The target is an ATPase V1 complex subunit H C-terminal domain-containing protein from Bilateria.

Target sequence: MFPSSFDEYATEVKSGRLEWSPVHRSAQFWRENAPRLNEKNYELLRILIHLLETSRDTQVLSVASYDIGEYVRHYPRGKHVIEQLGGKQLVMQLLSHEDPNVRYEALLAVQKLMVHNWEYLGRQLEKEQNTTTTKPTTGSGVLTAKS

Starting minibinder: MTKKEKLLKIKKENSKLEAKIEVALEKFMDEVEDADPKEKKKKFEELMDEAAKIAKKLKRNSRRKKRILAEQ

Predicted starting complex, target first:
Amino acid sequence: MFPSSFDEYATEVKSGRLEWSPVHRSAQFWRENAPRLNEKNYELLRILIHLLETSRDTQVLSVASYDIGEYVRHYPRGKHVIEQLGGKQLVMQLLSHEDPNVRYEALLAVQKLMVHNWEYLGRQLEKEQNTTTTKPTTGSGVLTAKS
Amino acid sequence: MTKKEKLLKIKKENSKLEAKIEVALEKFMDEVEDADPKEKKKKFEELMDEAAKIAKKLKRNSRRKKRILAEQ
Repeated sequence: MFPSSFDEYATEVKSGRLEWSPVHRSAQFWRENAPRLNEKNYELLRILIHLLETSRDTQVLSVASYDIGEYVRHYPRGKHVIEQLGGKQLVMQLLSHEDPNVRYEALLAVQKLMVHNWEYLGRQLEKEQNTTTTKPTTGSGVLTAKS
Repeated sequence: MTKKEKLLKIKKENSKLEAKIEVALEKFMDEVEDADPKEKKKKFEELMDEAAKIAKKLKRNSRRKKRILAEQ
């Protein structure tokens, strides 16, 4: 029996020992599996949010913040779920964290949680750029990775 | 002031703080749309400084809420 990538993800989340394994940064994983984080009364989301509140491990805080952002990015209705579970305020509190990687990932997640039509607005801006002269907009929702 | 009134005041204050973060993010996105990498880095650092100040207030309010919920 071969566990799916989602089964492996769920095992990692339940362990509380989040790492930067490739699944977290896989657009295909999130595209295929984001709504599954709703399963079992949001079991995995509740664990991620609990880790944001309780973990002292900066890698765990960074990965959990990133995953919440990707969940919302690939399942926009998830903004309301994260807000109802209290995750929005916890991610926002991490914006004052001493670790710059935690702050960066928290900011990316906050961006996705708070901008109501940012994804729609970004697509409109891309359409306008494509109809004139295409310059890569290096600031199009991308924050610097360096602290 | 009652426990319920104290918690509502904190909720209203947090809503204003969250709106400030949203405005700061929107301003950042507008300012860096056509900016070069050095300007983007400068604007990002300014955003993070502002966000950190607001986040400290949110964290303070989280502690206040916890104290209020523990009151007799």

All structures and effects on binding below are a prediction model's presumably reasonable guesses, and none was measured.

## Variant 1: position 18

Mutating the binder from E to F at position 18 reduced predicted binding. E18 had hydrogen-bonded to target Q89 and rested against M92. The ring touched both but could not form that bond. The binder shifted, gaining contacts with target L121 and L125 but losing others with L95 and V110, apparently a poor trade. The starting design remained the baseline.

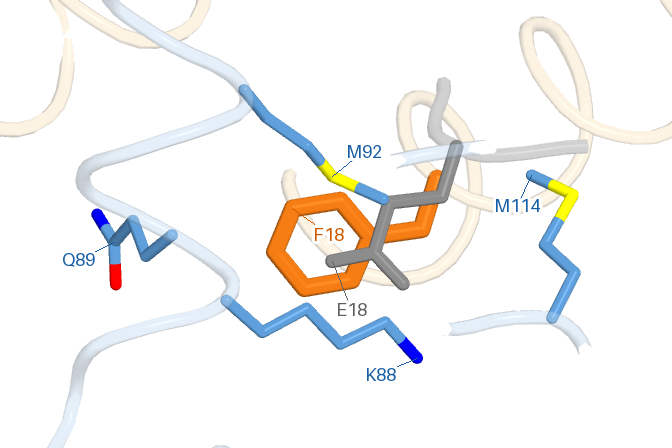
E to F at position 18, with the old side chain gray, the new one orange, and target K88, Q89, M92 and M114 blue. These views use one predicted model apiece and draw its polar contacts as dashes; only those that persist from model to model count as bonds in the text.

## Variant 2: positions 18 and 44

Pairing E to F at position 18 with F to Q at position 44 was computed to be unfavorable. The hydrogen bond to target Q89 disappeared again. Binder F44 had touched target Y104, L107 and L143, whereas Q44 reached only Y104, perhaps because a polar amide suits leucines poorly.

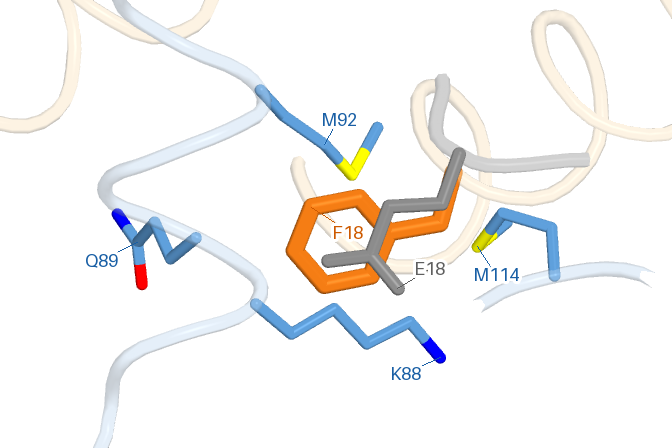
E to F at position 18, beside target K88, Q89, M92 and M114.

## Variant 3: positions 40 and 55

With K to E at position 40 and A to I at position 55, computed binding went down sharply. The binder could no longer be placed reliably. Its K40 had lacked a consistent partner, while A55 had nestled against target Q93, L95 and S96. Crowding by isoleucine is plausible, though neither mutation was tested alone.

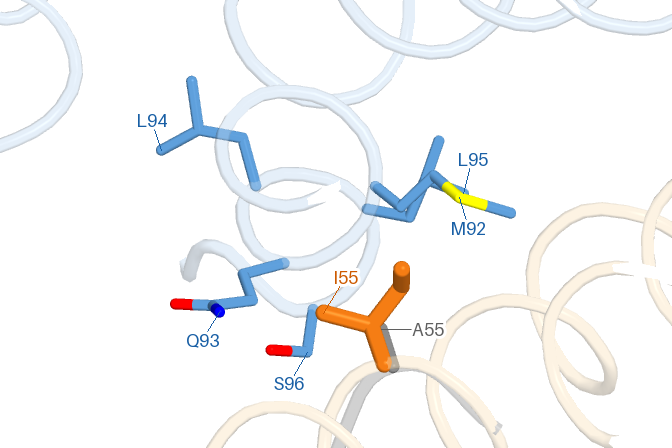
A to I at position 55, overlaid on the baseline pose near target Q93, L95 and S96.

## Variant 4: positions 18 and 22

The predicted effect of E to D at both positions 18 and 22 was strongly negative. Binder D18 kept target M92 but lost the bond to Q89, and D22 only grazed target M114, where E22 had packed. Aspartate has the same charge but one carbon fewer, suggesting that reach mattered.

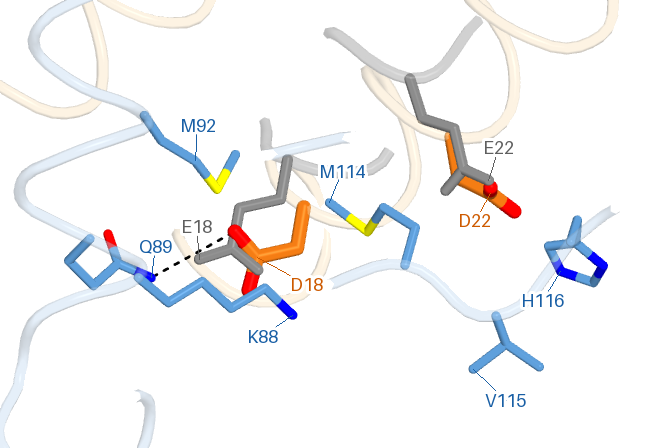
E to D at positions 18 and 22, near target Q89, M92 and M114.

## Variant 5: position 18

E to N at position 18 underperformed badly in silico. N18 retained both the hydrogen bond to target Q89 and the contact with M92, so these were evidently not enough. The cost may lie in the accompanying shift, which brought new contacts but separated binder I21, L25 and F44 from target L95, V110 and Y104, respectively.

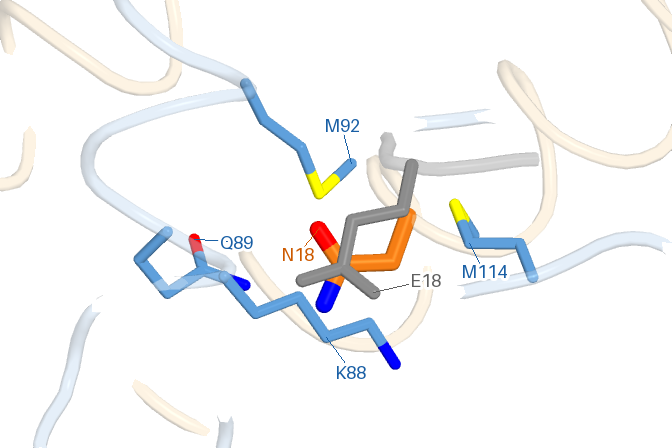
E to N at position 18, with target K88, Q89, M92 and M114.

## Variant 6: position 59

With K to A at position 59, predicted binding was reduced. The lysine had only brushed target Q93 and S96, and alanine settled against Q93. The binder also moved, taking its L25 away from target V110, which may have outweighed the local gain.

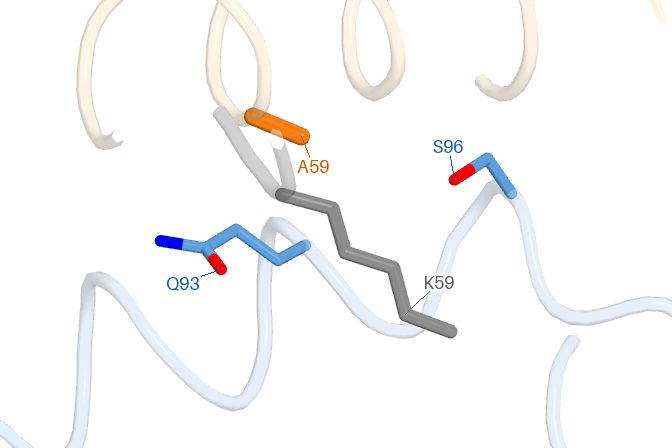
K to A at position 59, beside target Q93 and S96.

## Variant 7: positions 47 and 55

Together, L to Q at position 47 and A to V at position 55 were computed to be highly unfavorable. Polar Q47 gave up the leucine's contact with target L107, and V55 kept target Q93 and S96 but lost L95. More packing disappeared elsewhere. A new salt bridge to target R103 and a hydrogen bond to S96 apparently could not compensate.

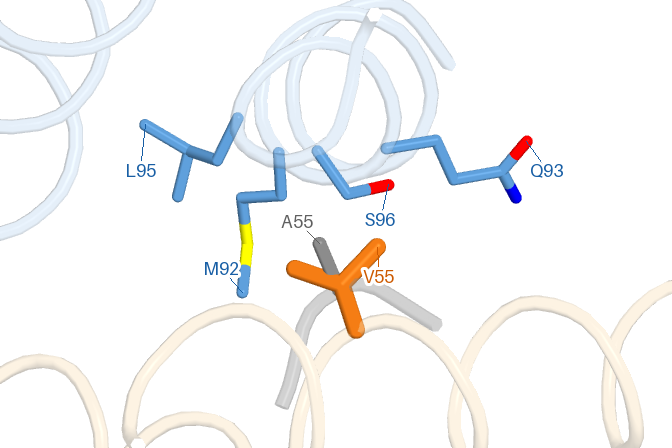
A to V at position 55, near target M92, Q93, L95 and S96.

## Variant 8: position 35

A to S at position 35 had a negative predicted effect. In this binder loop, neither residue consistently touched the target. Binder L25 and F44 lost target V110 and L107, respectively, but the local contacts do not explain why.

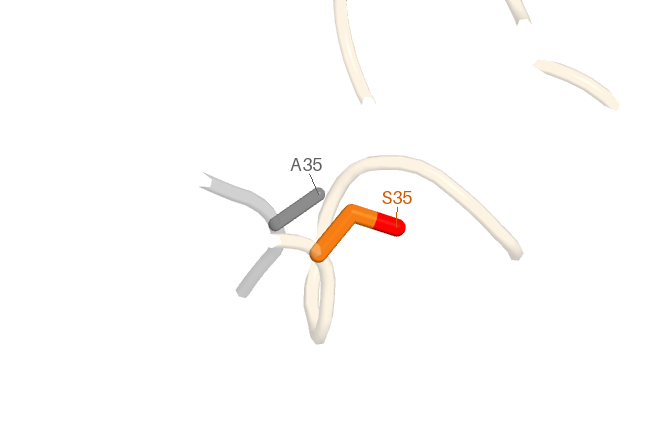
A to S at position 35, overlaid in the new pose with no target residue nearby.

## Variant 9: positions 18 and 21

Combining E to R at position 18 with I to L at position 21 greatly reduced predicted binding. R18 reversed the charge and lost the bond to target Q89 while keeping M92. Binder I21 had lain against target M92 and L95, but L21 met M114 instead. Either the charge or the altered branching could be responsible.

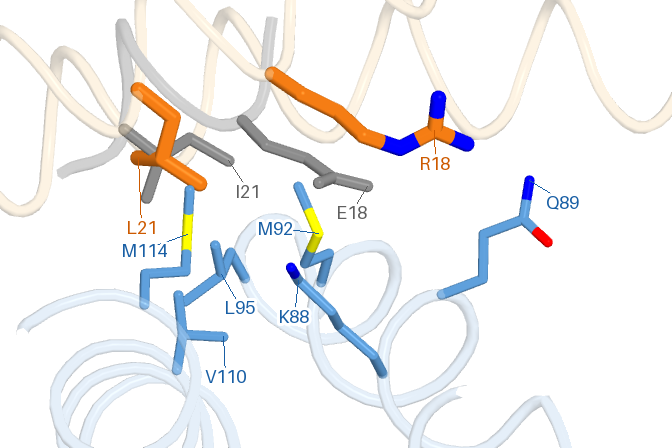
E to R at position 18 and I to L at position 21, near target Q89, M92, L95 and M114.

## Variant 10: positions 25 and 47

After L to K at position 25 and L to Y at position 47, computed binding went down steeply. No reliable binding arrangement emerged. Both leucines had touched target L107, and binder L25 also reached V110 and Q111. This largely hydrophobic patch may not have accommodated a charge, a larger ring, or both.

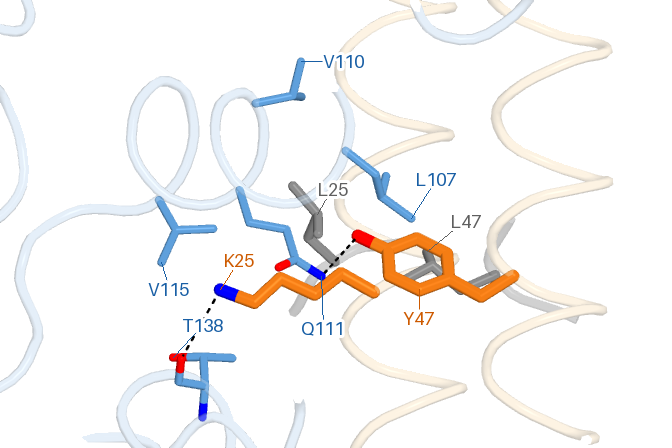
L to K at position 25 and L to Y at position 47, with target L107, V110 and Q111.

## Variant 11: positions 28 and 58

The variant with F to M at position 28 and L to V at position 58 underperformed by a wide margin in silico. Binder F28 had touched target L143, while M28 found no lasting partner. The shorter V58 met target Q93 instead of M92. Each site lost a hydrophobic contact, so either could have contributed.

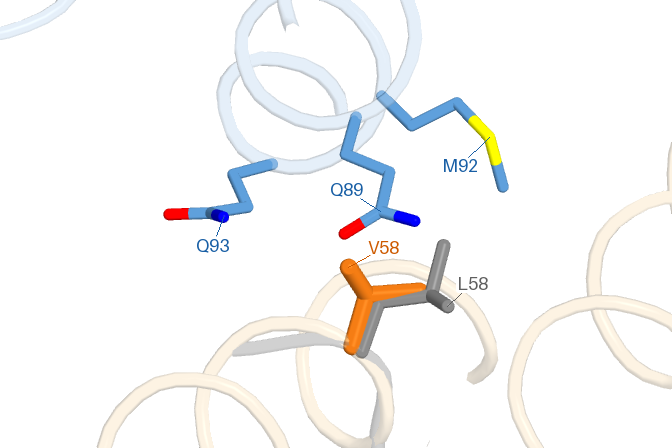
L to V at position 58, overlaid in the new pose near target Q89, M92 and Q93.

## Variant 12: position 56

K to Y at position 56 left predicted binding essentially unchanged. Both side chains merely skimmed target S96, so the ring probably had little surface to bury. The mutation was not kept.

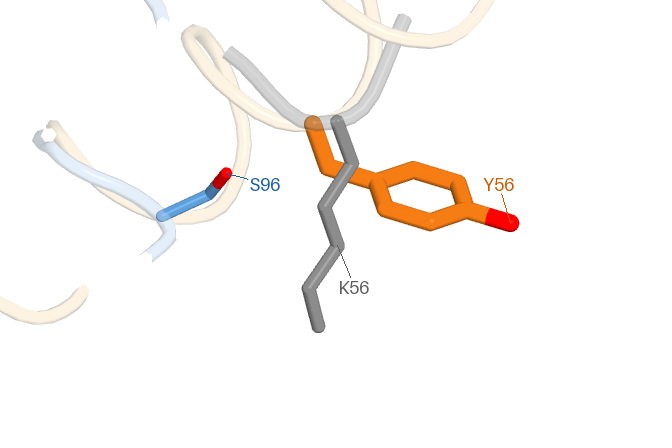
K to Y at position 56, beside target S96.

## Variant 13: position 14

After N to K at position 14, computed binding went down. The longer lysine hydrogen-bonded to target Q89, which asparagine had hardly reached, and binder S62 bonded to it too. However, binder F44 came away from target L107. Exposed hydrogen bonds compete with water and may have been worth less than that packing.

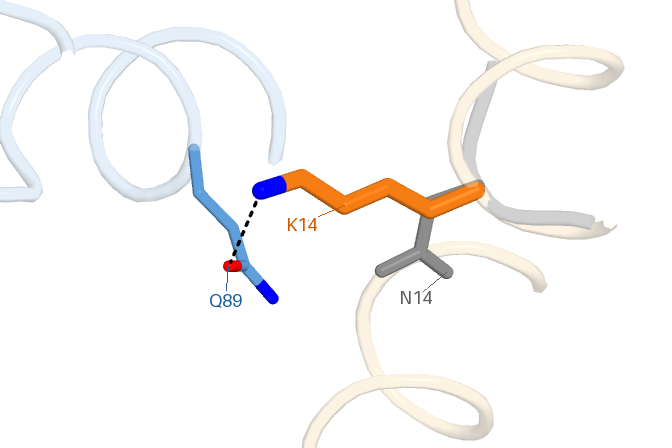
N to K at position 14, beside target Q89.

## Variant 14: positions 44 and 59

F to I at position 44 plus K to H at position 59 had a strongly negative predicted effect. I44 held none of the ring's contacts with target Y104, L107 and L143. Binder H59, like the lysine, only grazed target Q93. Losing the ring seems the likelier cause, though it was not isolated.

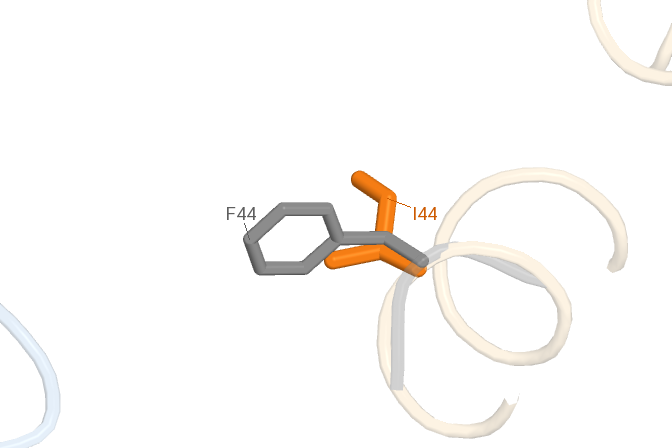
F to I at position 44, overlaid in the new pose with no target residue close enough to draw.

## Variant 15: positions 32 and 52

V to Y at position 32 with A to P at position 52 was computed to be very unfavorable. Position 32 had no steady partner before or after. P52 pressed against target L95 and S96, which alanine had only brushed. These contacts do not explain the drop, but proline lacks a backbone hydrogen-bond donor and may have disturbed the binder's second helix.

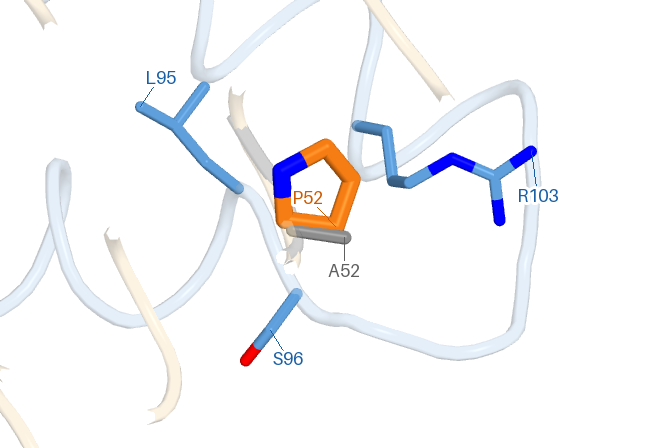
A to P at position 52, overlaid in the new pose near target L95, S96 and R103.

## Variant 16: positions 26 and 29

With E to Y at position 26 and M to Y at position 29, predicted binding was improved. Binder E26 had made no consistent contact, but Y26 lay against target W118, L121, G122 and L125. Y29 met target Q111, whereas M29 had touched W118. In the shifted pose, binder E22 gained a salt bridge to target K88 and contact with L121.

An aromatic ring suits a surface of tryptophan and leucines, especially where glycine leaves room. That makes Y26 an appealing explanation, although the two mutations were only tested together. Both were carried into the new baseline.

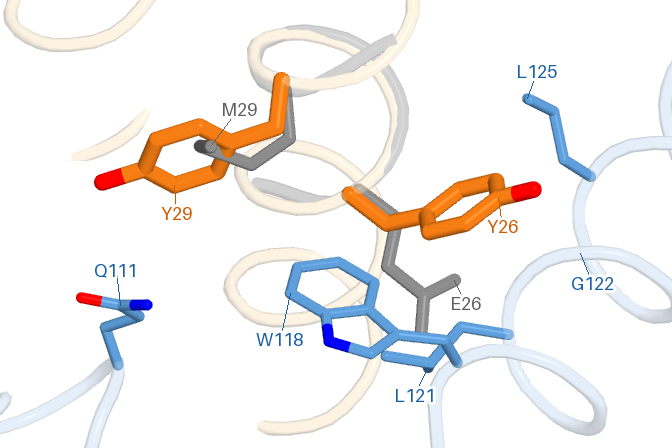
E to Y at position 26 and M to Y at position 29, overlaid in the new pose with target Q111, W118, L121, G122 and L125.

## Variant 17: position 27

Against the new baseline, K to E at position 27 underperformed in silico. K27 had leaned on target L125, probably through its long hydrocarbon stem, and the shorter glutamate lost that contact. Binder E22 also lost target K88 and L121. The lysine was retained.

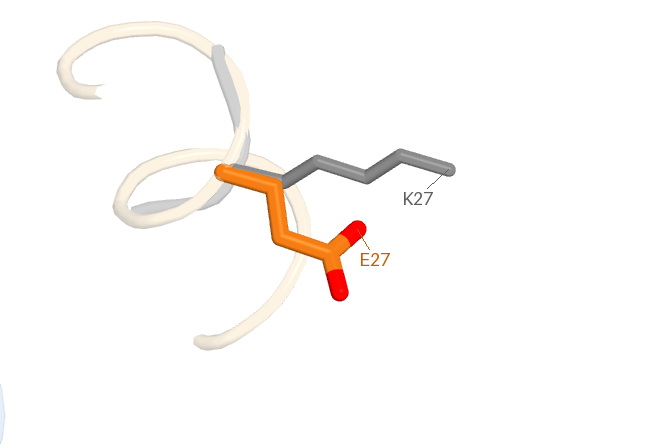
K to E at position 27, overlaid in the new pose with no target residue in range.

## Variant 18: position 51

A to L at position 51 was computed to be favorable. Both residues touched target L95, but leucine offers more hydrophobic surface and may have filled the space better. Binder E18 gained contacts with target K88 and M114, and binder I21 traded target L95 for M114. Binder E22 lost its salt bridge, and L25 lost target L107. The mutation joined the baseline.

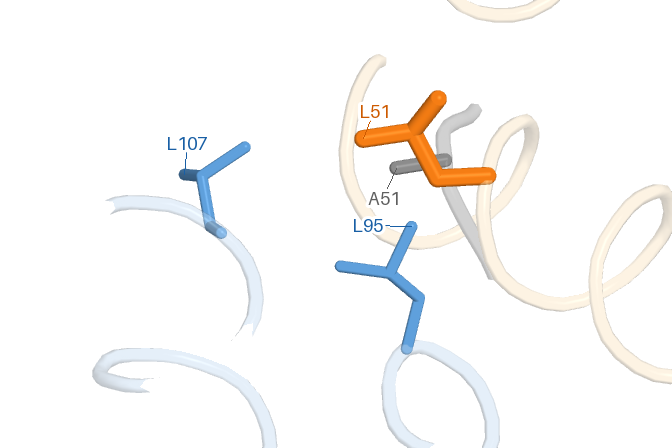
A to L at position 51, beside target L95 and L107.

## The resulting design

The best design carried E to Y at position 26, M to Y at position 29 and A to L at position 51. It far outperformed the start in silico, with a confidently predicted interface.

Final sequence: MTKKEKLLKIKKENSKLEAKIEVALYKFYDEVEDADPKEKKKKFEELMDELAKIAKKLKRNSRRKKRILAEQ

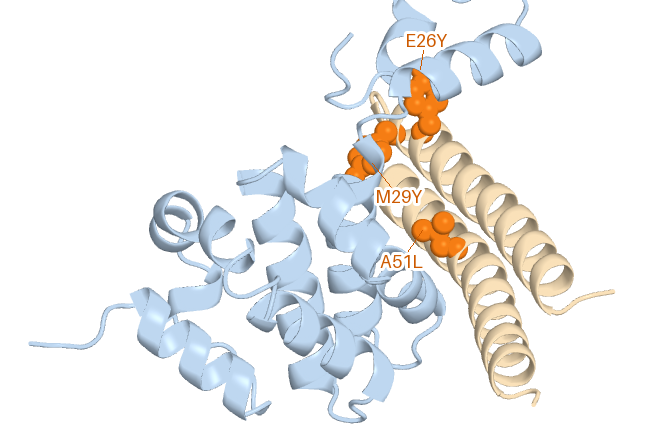
The final complex, with the target pale blue, the binder pale orange and the mutated side chains as orange spheres.

## What this target wants

The predictions favor hydrophobic packing from both binder helices. Binder I21 and L58 covered target M92, L51 met target L95, and F44 and M48 covered target L107. They also favor the tyrosine pair, with Y26 on target W118, G122 and L125, and Y29 hydrogen-bonded to target Q111.

Among polar residues, glutamate was preferred at position 18 over every replacement tried, and it finished in a salt bridge with target K88 despite the nearby like charge of target E83. Binder E22 hydrogen-bonded to target N117, and binder K66 paired with target E53.

The predictions discourage shortening binder E18 or K59, or replacing K27 with glutamate. Paired mutations suggest, less firmly, keeping a small alanine at 55, a ring at 44 and leucines at 25, 47 and 58, and avoiding proline in the second helix. Extra polar contacts did not improve computed binding when they came at the expense of packing on target L107 in variants 7 and 13.